Designing an antibody Fv against a DUF2171 protein

The target was a DUF2171 domain-containing protein from Pseudomonadota: MVDKSEIKEHAEVVDNNGNIVGVVDHLEGDHEIKLAKNAPESGGQHHLIPISWVDRIEENQVVLSKSISEVEQNWKAI

The starting Fv, numbered sequentially along each chain (H: marks heavy, L: light, and target residues have no prefix), was: VH: QVQLQQSGAELMKPGASVKISCKATGYTFARYGFEWVKQRPGHGLEWIGEIFAINGKAHYNEKFKGKATFTADKSSNTAYMQLSSLTSEDSAVYYCARLKDIATGAMAYWGQGTSVTVSS VL: DIKMTQSPSSMYASLGERVTITCKASQDVSNELNWFQQKPGKSPKTLIYRADRLEDGVPSRFSGSGSGQDYSLTISSLEYEDMGIYYCLQNLGDTDTFGSGTKLEIK

Folding the sequences together gives this model.
């Protein structure tokens, strides 16, 4: 599991194939990432995803272990 | 430097439609949206919605659904807002804006405004 | 929609005076609160973002404070160039909403 301190605000979030999922707004509590609502992929809403979905950090990108379809089926709009 | 250049003032009759443009320059093509804001004298500022030129997706304040329609041209980095079925309530200055960055939500860059006057 | 109640609607103040303008949100906006200044005939200009962060090029006499539902903009020592209308904006919700504005005039 990636250390939450490695997850930077404004970092691009990508799926396991490099597809853009969103942009980090900030960390929400100890276990979740809040995604920005004003990214083209956001549908006008903030979303929460678990930090446990993060596979690795590459060149200031947050790389998820899931596909964008899986992310969009399971993330929580707020 | 970031610049948002809007189309000129419009004098319109009730029931007509008008289309306002906003051309963005001064930054590498990016994933920023175009924010639209209405300012009526004595009524302050109202957010109308946003559109992303990169994918054509738009999000509207519910109050303006059916009144405002956004389109964008990615190749020219230009956004458009059409206002339909104009009434005197639509007389206002309309601004486009860009956020400082995607995560902060602060409207840091503003167009010069487009005055729309609907005469009776 | 998150409702923003801004006060006062207008005020007069003297040069060098400390000025405070407030916005109250109808719900917690988690510091997603911005302050704008608009001078006559001009576009709005961002002063403060994320409740307390000063935008580049804005004089240090401007500051923002608050949390939850209650936020303030303070001008520590009023200057002539500060005359205009001030707006708050929340950008937490799906729909951004502005306060009604505060017209600041100099005696």

All structures and outcomes here were predicted by computation, with no experimental measurement behind them.

1. The first change was H:leucine 99 to threonine, and the predicted verdict was destabilizing for binding. In the starting design, which served as the reference, H:Leu99 rested against Asn38. The smaller, more polar threonine hardly reached it, so lost packing probably explained the setback.

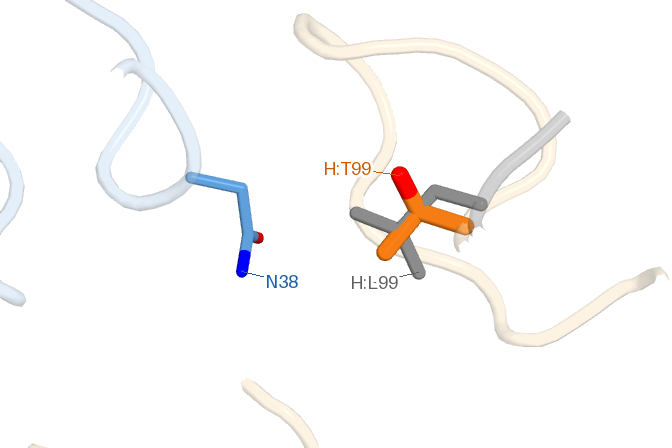
H:leucine 99 to threonine beside Asn38, with the old side chain gray, the new one orange and the target blue. In every panel, a dashed line is a polar contact in that particular model; the discussion ignores those that don't recur across predictions.

2. With H:isoleucine 54 to phenylalanine, H:histidine 59 to tryptophan and H:leucine 99 to proline, the modelled interaction suffered badly. H:Ile54 had covered Pro40, H:His59 had lain against Gly43 and Gly44 while hydrogen-bonding to the latter's backbone, and H:Leu99 had met Asn38. The variant could not be placed reliably, leaving both aromatic bulk and proline's rigidity as suspects.

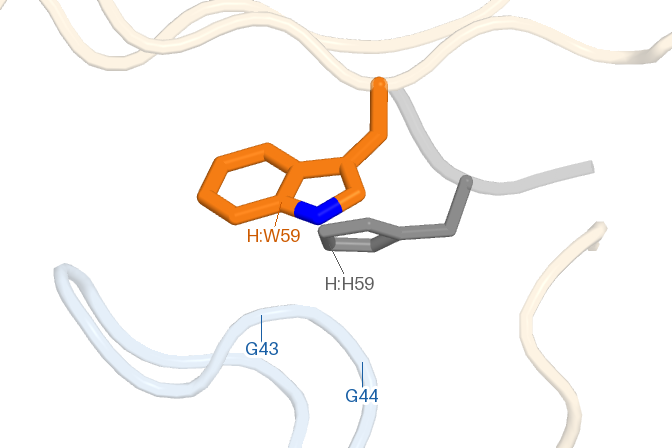
H:histidine 59 to tryptophan, with Gly43 and Gly44.

3. With H:alanine 103 to arginine in place, the Fv was predicted to bind far worse. Alanine's methyl group had nestled against His10. No dependable binding arrangement emerged for arginine, suggesting that this spot could not accommodate a long, charged side chain.

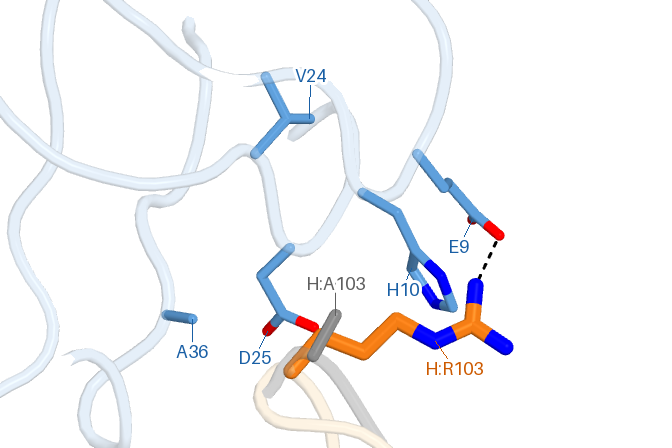
H:alanine 103 to arginine among Glu9, His10 and Asp25.

4. Relative to the reference, L:aspartate 94 to serine was predicted to favor complex formation, and this variant became the reference. Aspartate had leaned on Gln45, whereas serine only grazed Lys37, Gly44 and Gln45. Reduced contact did not explain the gain; perhaps it helped to remove a partly buried charge.

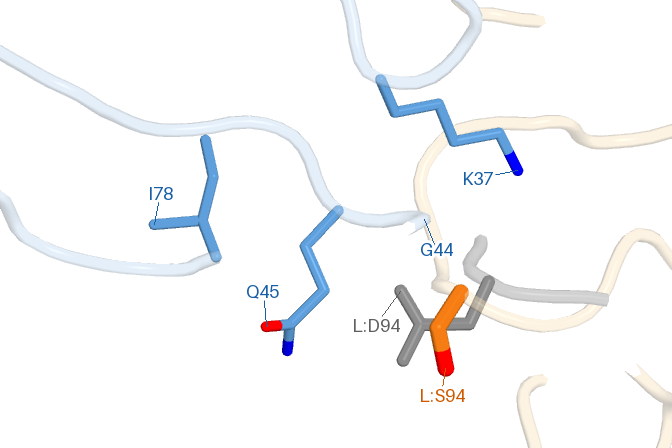
L:aspartate 94 to serine near Lys37, Gly44 and Gln45.

5. The changes were H:aspartate 101 to glutamate and L:glycine 93 to alanine. The computed verdict was stabilizing for binding, and both were kept. Glutamate preserved the packing and hydrogen bond with His10, and alanine preserved a backbone hydrogen bond to Lys37. These unchanged contacts offered no explanation, although longer reach or a stiffer loop might have contributed.

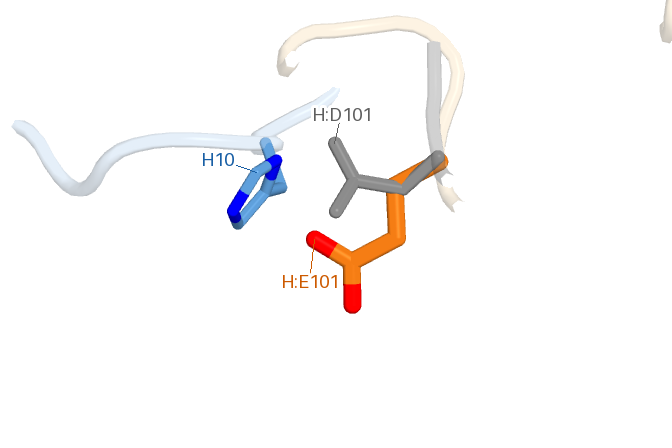
H:aspartate 101 to glutamate beside His10.

6. After H:leucine 99 to valine, L:serine 30 to aspartate and L:glutamate 32 to aspartate, the predicted interaction benefited, and all three entered the reference. Valine still met Asn38. Where serine had lacked a steady partner, L:Asp30 formed a salt bridge with Lys34, despite lying near the like-charged Glu28. L:Asp32 retained both glutamate's bridge to Lys34 and its proximity to Asp25, while L:Leu92 gained packing against Ile78. Offering Lys34 another acid plausibly helped, but no change was isolated.

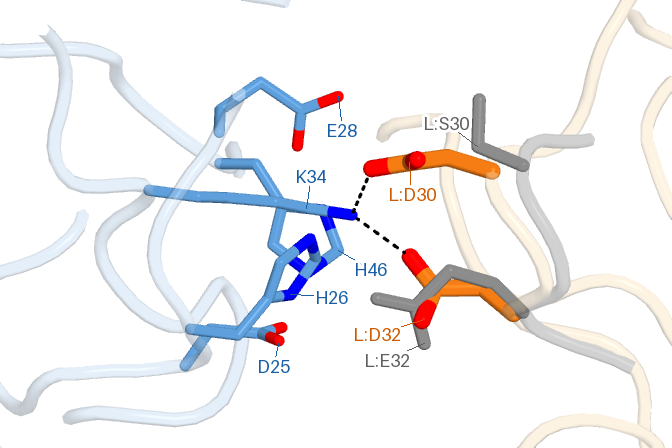
L:glutamate 32 to aspartate and L:serine 30 to aspartate, with Asp25, Glu28 and Lys34.

7. Carrying H:asparagine 55 to aspartate, L:arginine 53 to isoleucine and L:alanine 93 to methionine, the Fv was expected to bind worse. Aspartate could not donate asparagine's hydrogen bond to the Pro40 backbone, and isoleucine gave up arginine's salt bridge with Glu9. Hydrogen bonds from H:Glu50 to Asn38 and H:His59 to Gly44 also vanished. Methionine kept the backbone bond to Lys37 and reached Ile78, apparently too little compensation.

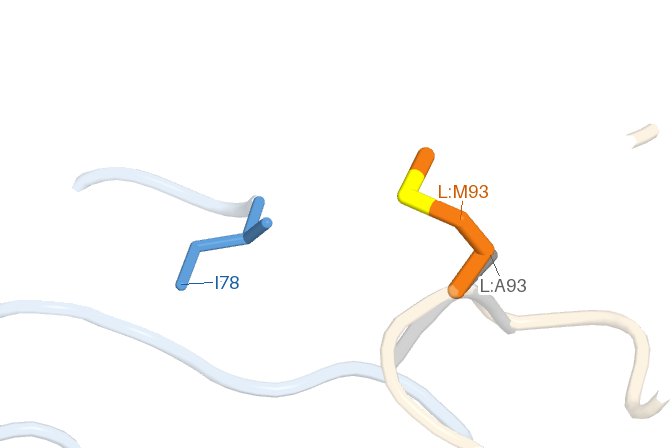
L:alanine 93 to methionine beside Ile78.

8. Compared with the reference, H:lysine 57 to tyrosine, H:isoleucine 102 to leucine and L:serine 94 to threonine disfavored complex formation in the model. Tyrosine lost a glancing contact with Pro40, leucine still covered Val23 and Ala39, and threonine remained as peripheral as serine. Hydrogen bonds around His46 were rearranged, and H:His59 lost its hold on Gly43 and Gly44, so the cost may have been indirect.

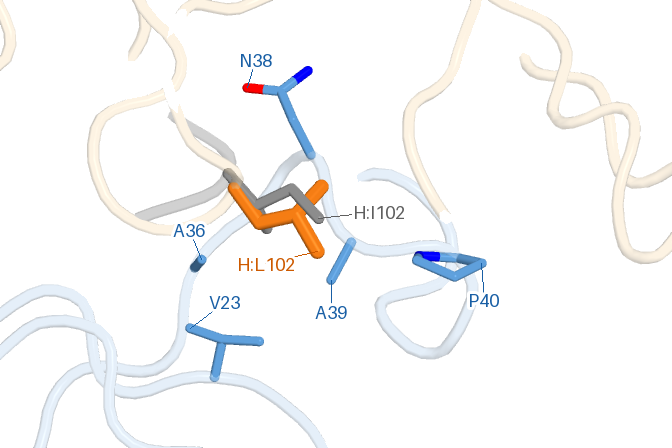
H:isoleucine 102 to leucine near Val23 and Ala39.

9. This round paired H:alanine 30 to threonine with H:valine 99 to leucine, and the predicted verdict was destabilizing. Neither residue at H:30 engaged the target steadily, and leucine met Asn38 as valine had. However, H:Arg31 lost its Pro40 packing and Glu41 salt bridge, and H:Asn55 its bond to Pro40. Either change might have shifted the heavy-chain loops.

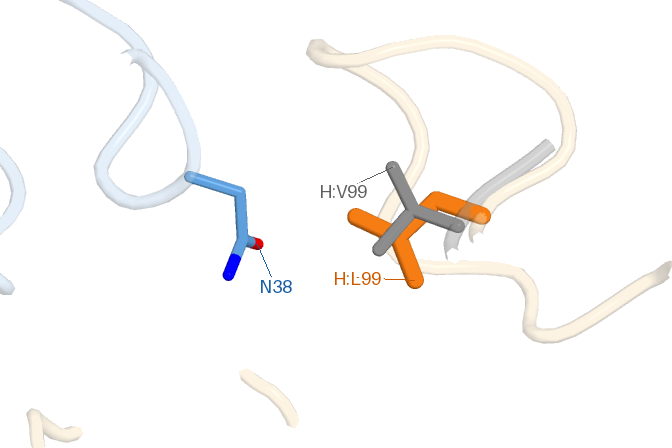
H:valine 99 to leucine beside Asn38.

10. With L:arginine 53 to serine, L:asparagine 91 to aspartate and L:aspartate 96 to glycine, the computed interaction suffered. Lys37 lost its salt bridge with L:Asp96 but found another with L:Asp91. The bridge from L:Arg53 to Glu9 went unreplaced, and H:His59 again lost its Gly44 bond. Relocating the acid seemingly could not offset those losses.

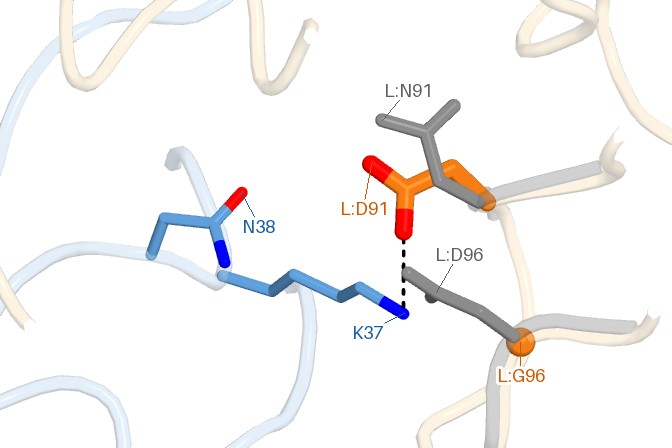
L:asparagine 91 to aspartate and L:aspartate 96 to glycine, with Lys37 and Asn38.

11. With H:isoleucine 102 to valine, L:aspartate 30 to glutamate and L:leucine 92 to serine in place, predicted binding was much worse. Valine still touched Val23 and Ala39 and added Asn38, while glutamate kept the Lys34 bridge. Serine preserved a backbone bond to His46 but surrendered leucine's hydrophobic contact with Ile78. H:Val99 also lost its Asn38 packing, and H:His59 its Gly44 bond. Several small losses may have compounded.

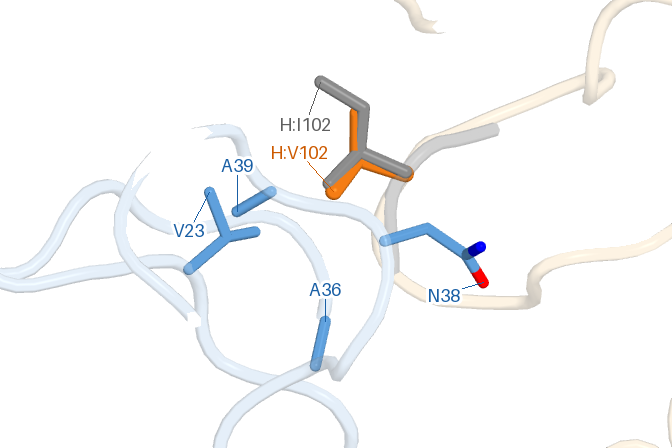
H:isoleucine 102 to valine among Val23, Asn38 and Ala39.

12. Relative to the reference, H:isoleucine 102 to phenylalanine and L:aspartate 32 to tyrosine left predicted complex formation about the same, and neither was kept. Phenylalanine extended the packing from Val23 and Ala39 to Asn38 and Pro40. Tyrosine traded the Lys34 salt bridge for broad packing and hydrogen bonds to Asp25 and His26, while L:Leu92 lost Ile78. Gains and losses apparently cancelled.

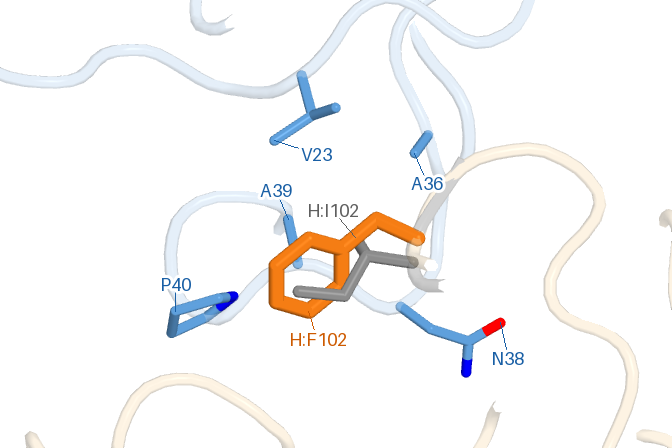
H:isoleucine 102 to phenylalanine among Val23, Asn38, Ala39 and Pro40.

13. The changes were H:glycine 105 to arginine and L:aspartate 30 to glutamate, and the modelled verdict was strongly destabilizing. Glycine had only brushed Asn38. Arginine bridged to Asp25 but approached the positive Lys34 and pressed against Lys37, Asn38 and His46. Packing by H:Val99 and L:Leu92 disappeared. Crowding and repulsion were plausible causes, yet L:Glu30, despite keeping aspartate's contacts, had also featured in round 11's large drop.

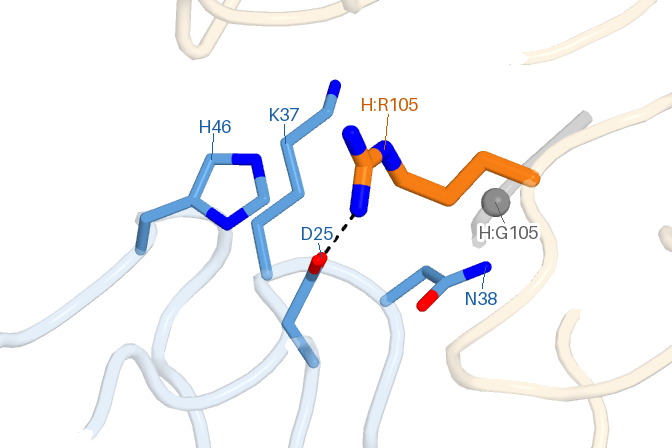
H:glycine 105 to arginine among Asp25, Lys37, Asn38 and His46.

14. With H:isoleucine 102 to alanine alone, the predicted interaction suffered. Alanine still touched Ala39 but no longer reached Val23, suggesting that this hydrophobic patch needed a side chain large enough to span both.

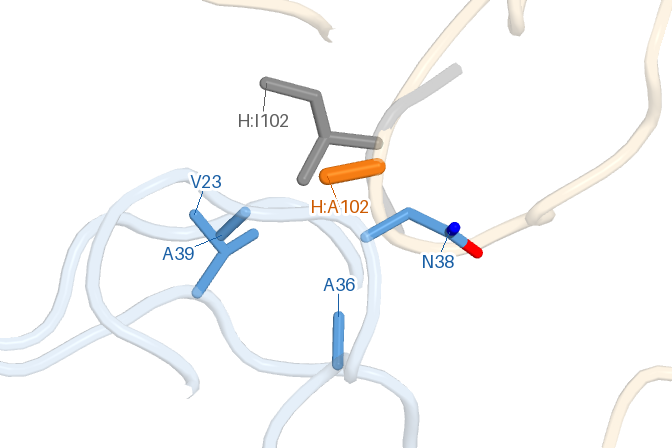
H:isoleucine 102 to alanine near Val23 and Ala39.

15. Given H:alanine 103 to serine and H:glycine 105 to tyrosine, the Fv was expected to bind worse. Serine added a hydrogen bond to alanine's packing with His10, and tyrosine lay against Asn38, which glycine had merely skimmed. Meanwhile H:Glu101 lost its His10 packing, and His46 exchanged hydrogen-bond partners. The added bulk may have disturbed an already close fit.

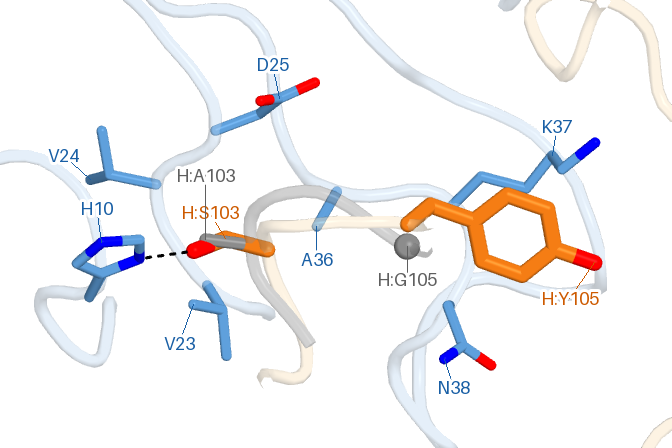
H:alanine 103 to serine and H:glycine 105 to tyrosine, with His10 and Asn38.

The best design overall was the reference established in round 6: VH: QVQLQQSGAELMKPGASVKISCKATGYTFARYGFEWVKQRPGHGLEWIGEIFAINGKAHYNEKFKGKATFTADKSSNTAYMQLSSLTSEDSAVYYCARVKEIATGAMAYWGQGTSVTVSS VL: DIKMTQSPSSMYASLGERVTITCKASQDVDNDLNWFQQKPGKSPKTLIYRADRLEDGVPSRFSGSGSGQDYSLTISSLEYEDMGIYYCLQNLASTDTFGSGTKLEIK

It carried H:Val99, H:Glu101, L:Asp30, L:Asp32, L:Ala93 and L:Ser94. Its interface was modelled with confidence, and it was predicted to bind far better than the starting Fv.

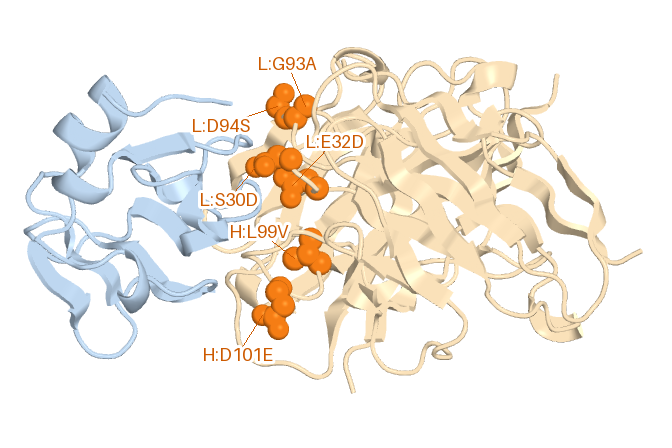
The final complex, with the target pale blue, the binder pale orange and side chains differing from the start as orange spheres.

On the heavy chain, the predictions favored a close fit around the target loop from Asn38 to Gly44. Nonpolar H:Phe52, H:Ile54 and H:Val99 supplied packing, H:Glu35, H:Glu50, H:Asn55 and H:His59 supplied hydrogen bonds, and H:Arg31 paired with Glu41. Single changes supported a hydrophobic residue at H:99, one large enough to reach Val23 at H:102, and a small one at H:103, which met His10 alongside H:Glu101.

On the light chain, the predictions favored complementary charges: aspartates at L:30 and L:32 for Lys34, L:Asp96 for Lys37, and arginines at L:50 and L:53 for Asp25 and Glu9. L:Leu92 covered Ile78, and serine was preferred to aspartate at L:94, the only light-chain preference tested alone. Overall, the predictions argued against arginine at H:103 and, less certainly, against bulk at H:105, glutamate at L:30, and new contacts won at the expense of established ones.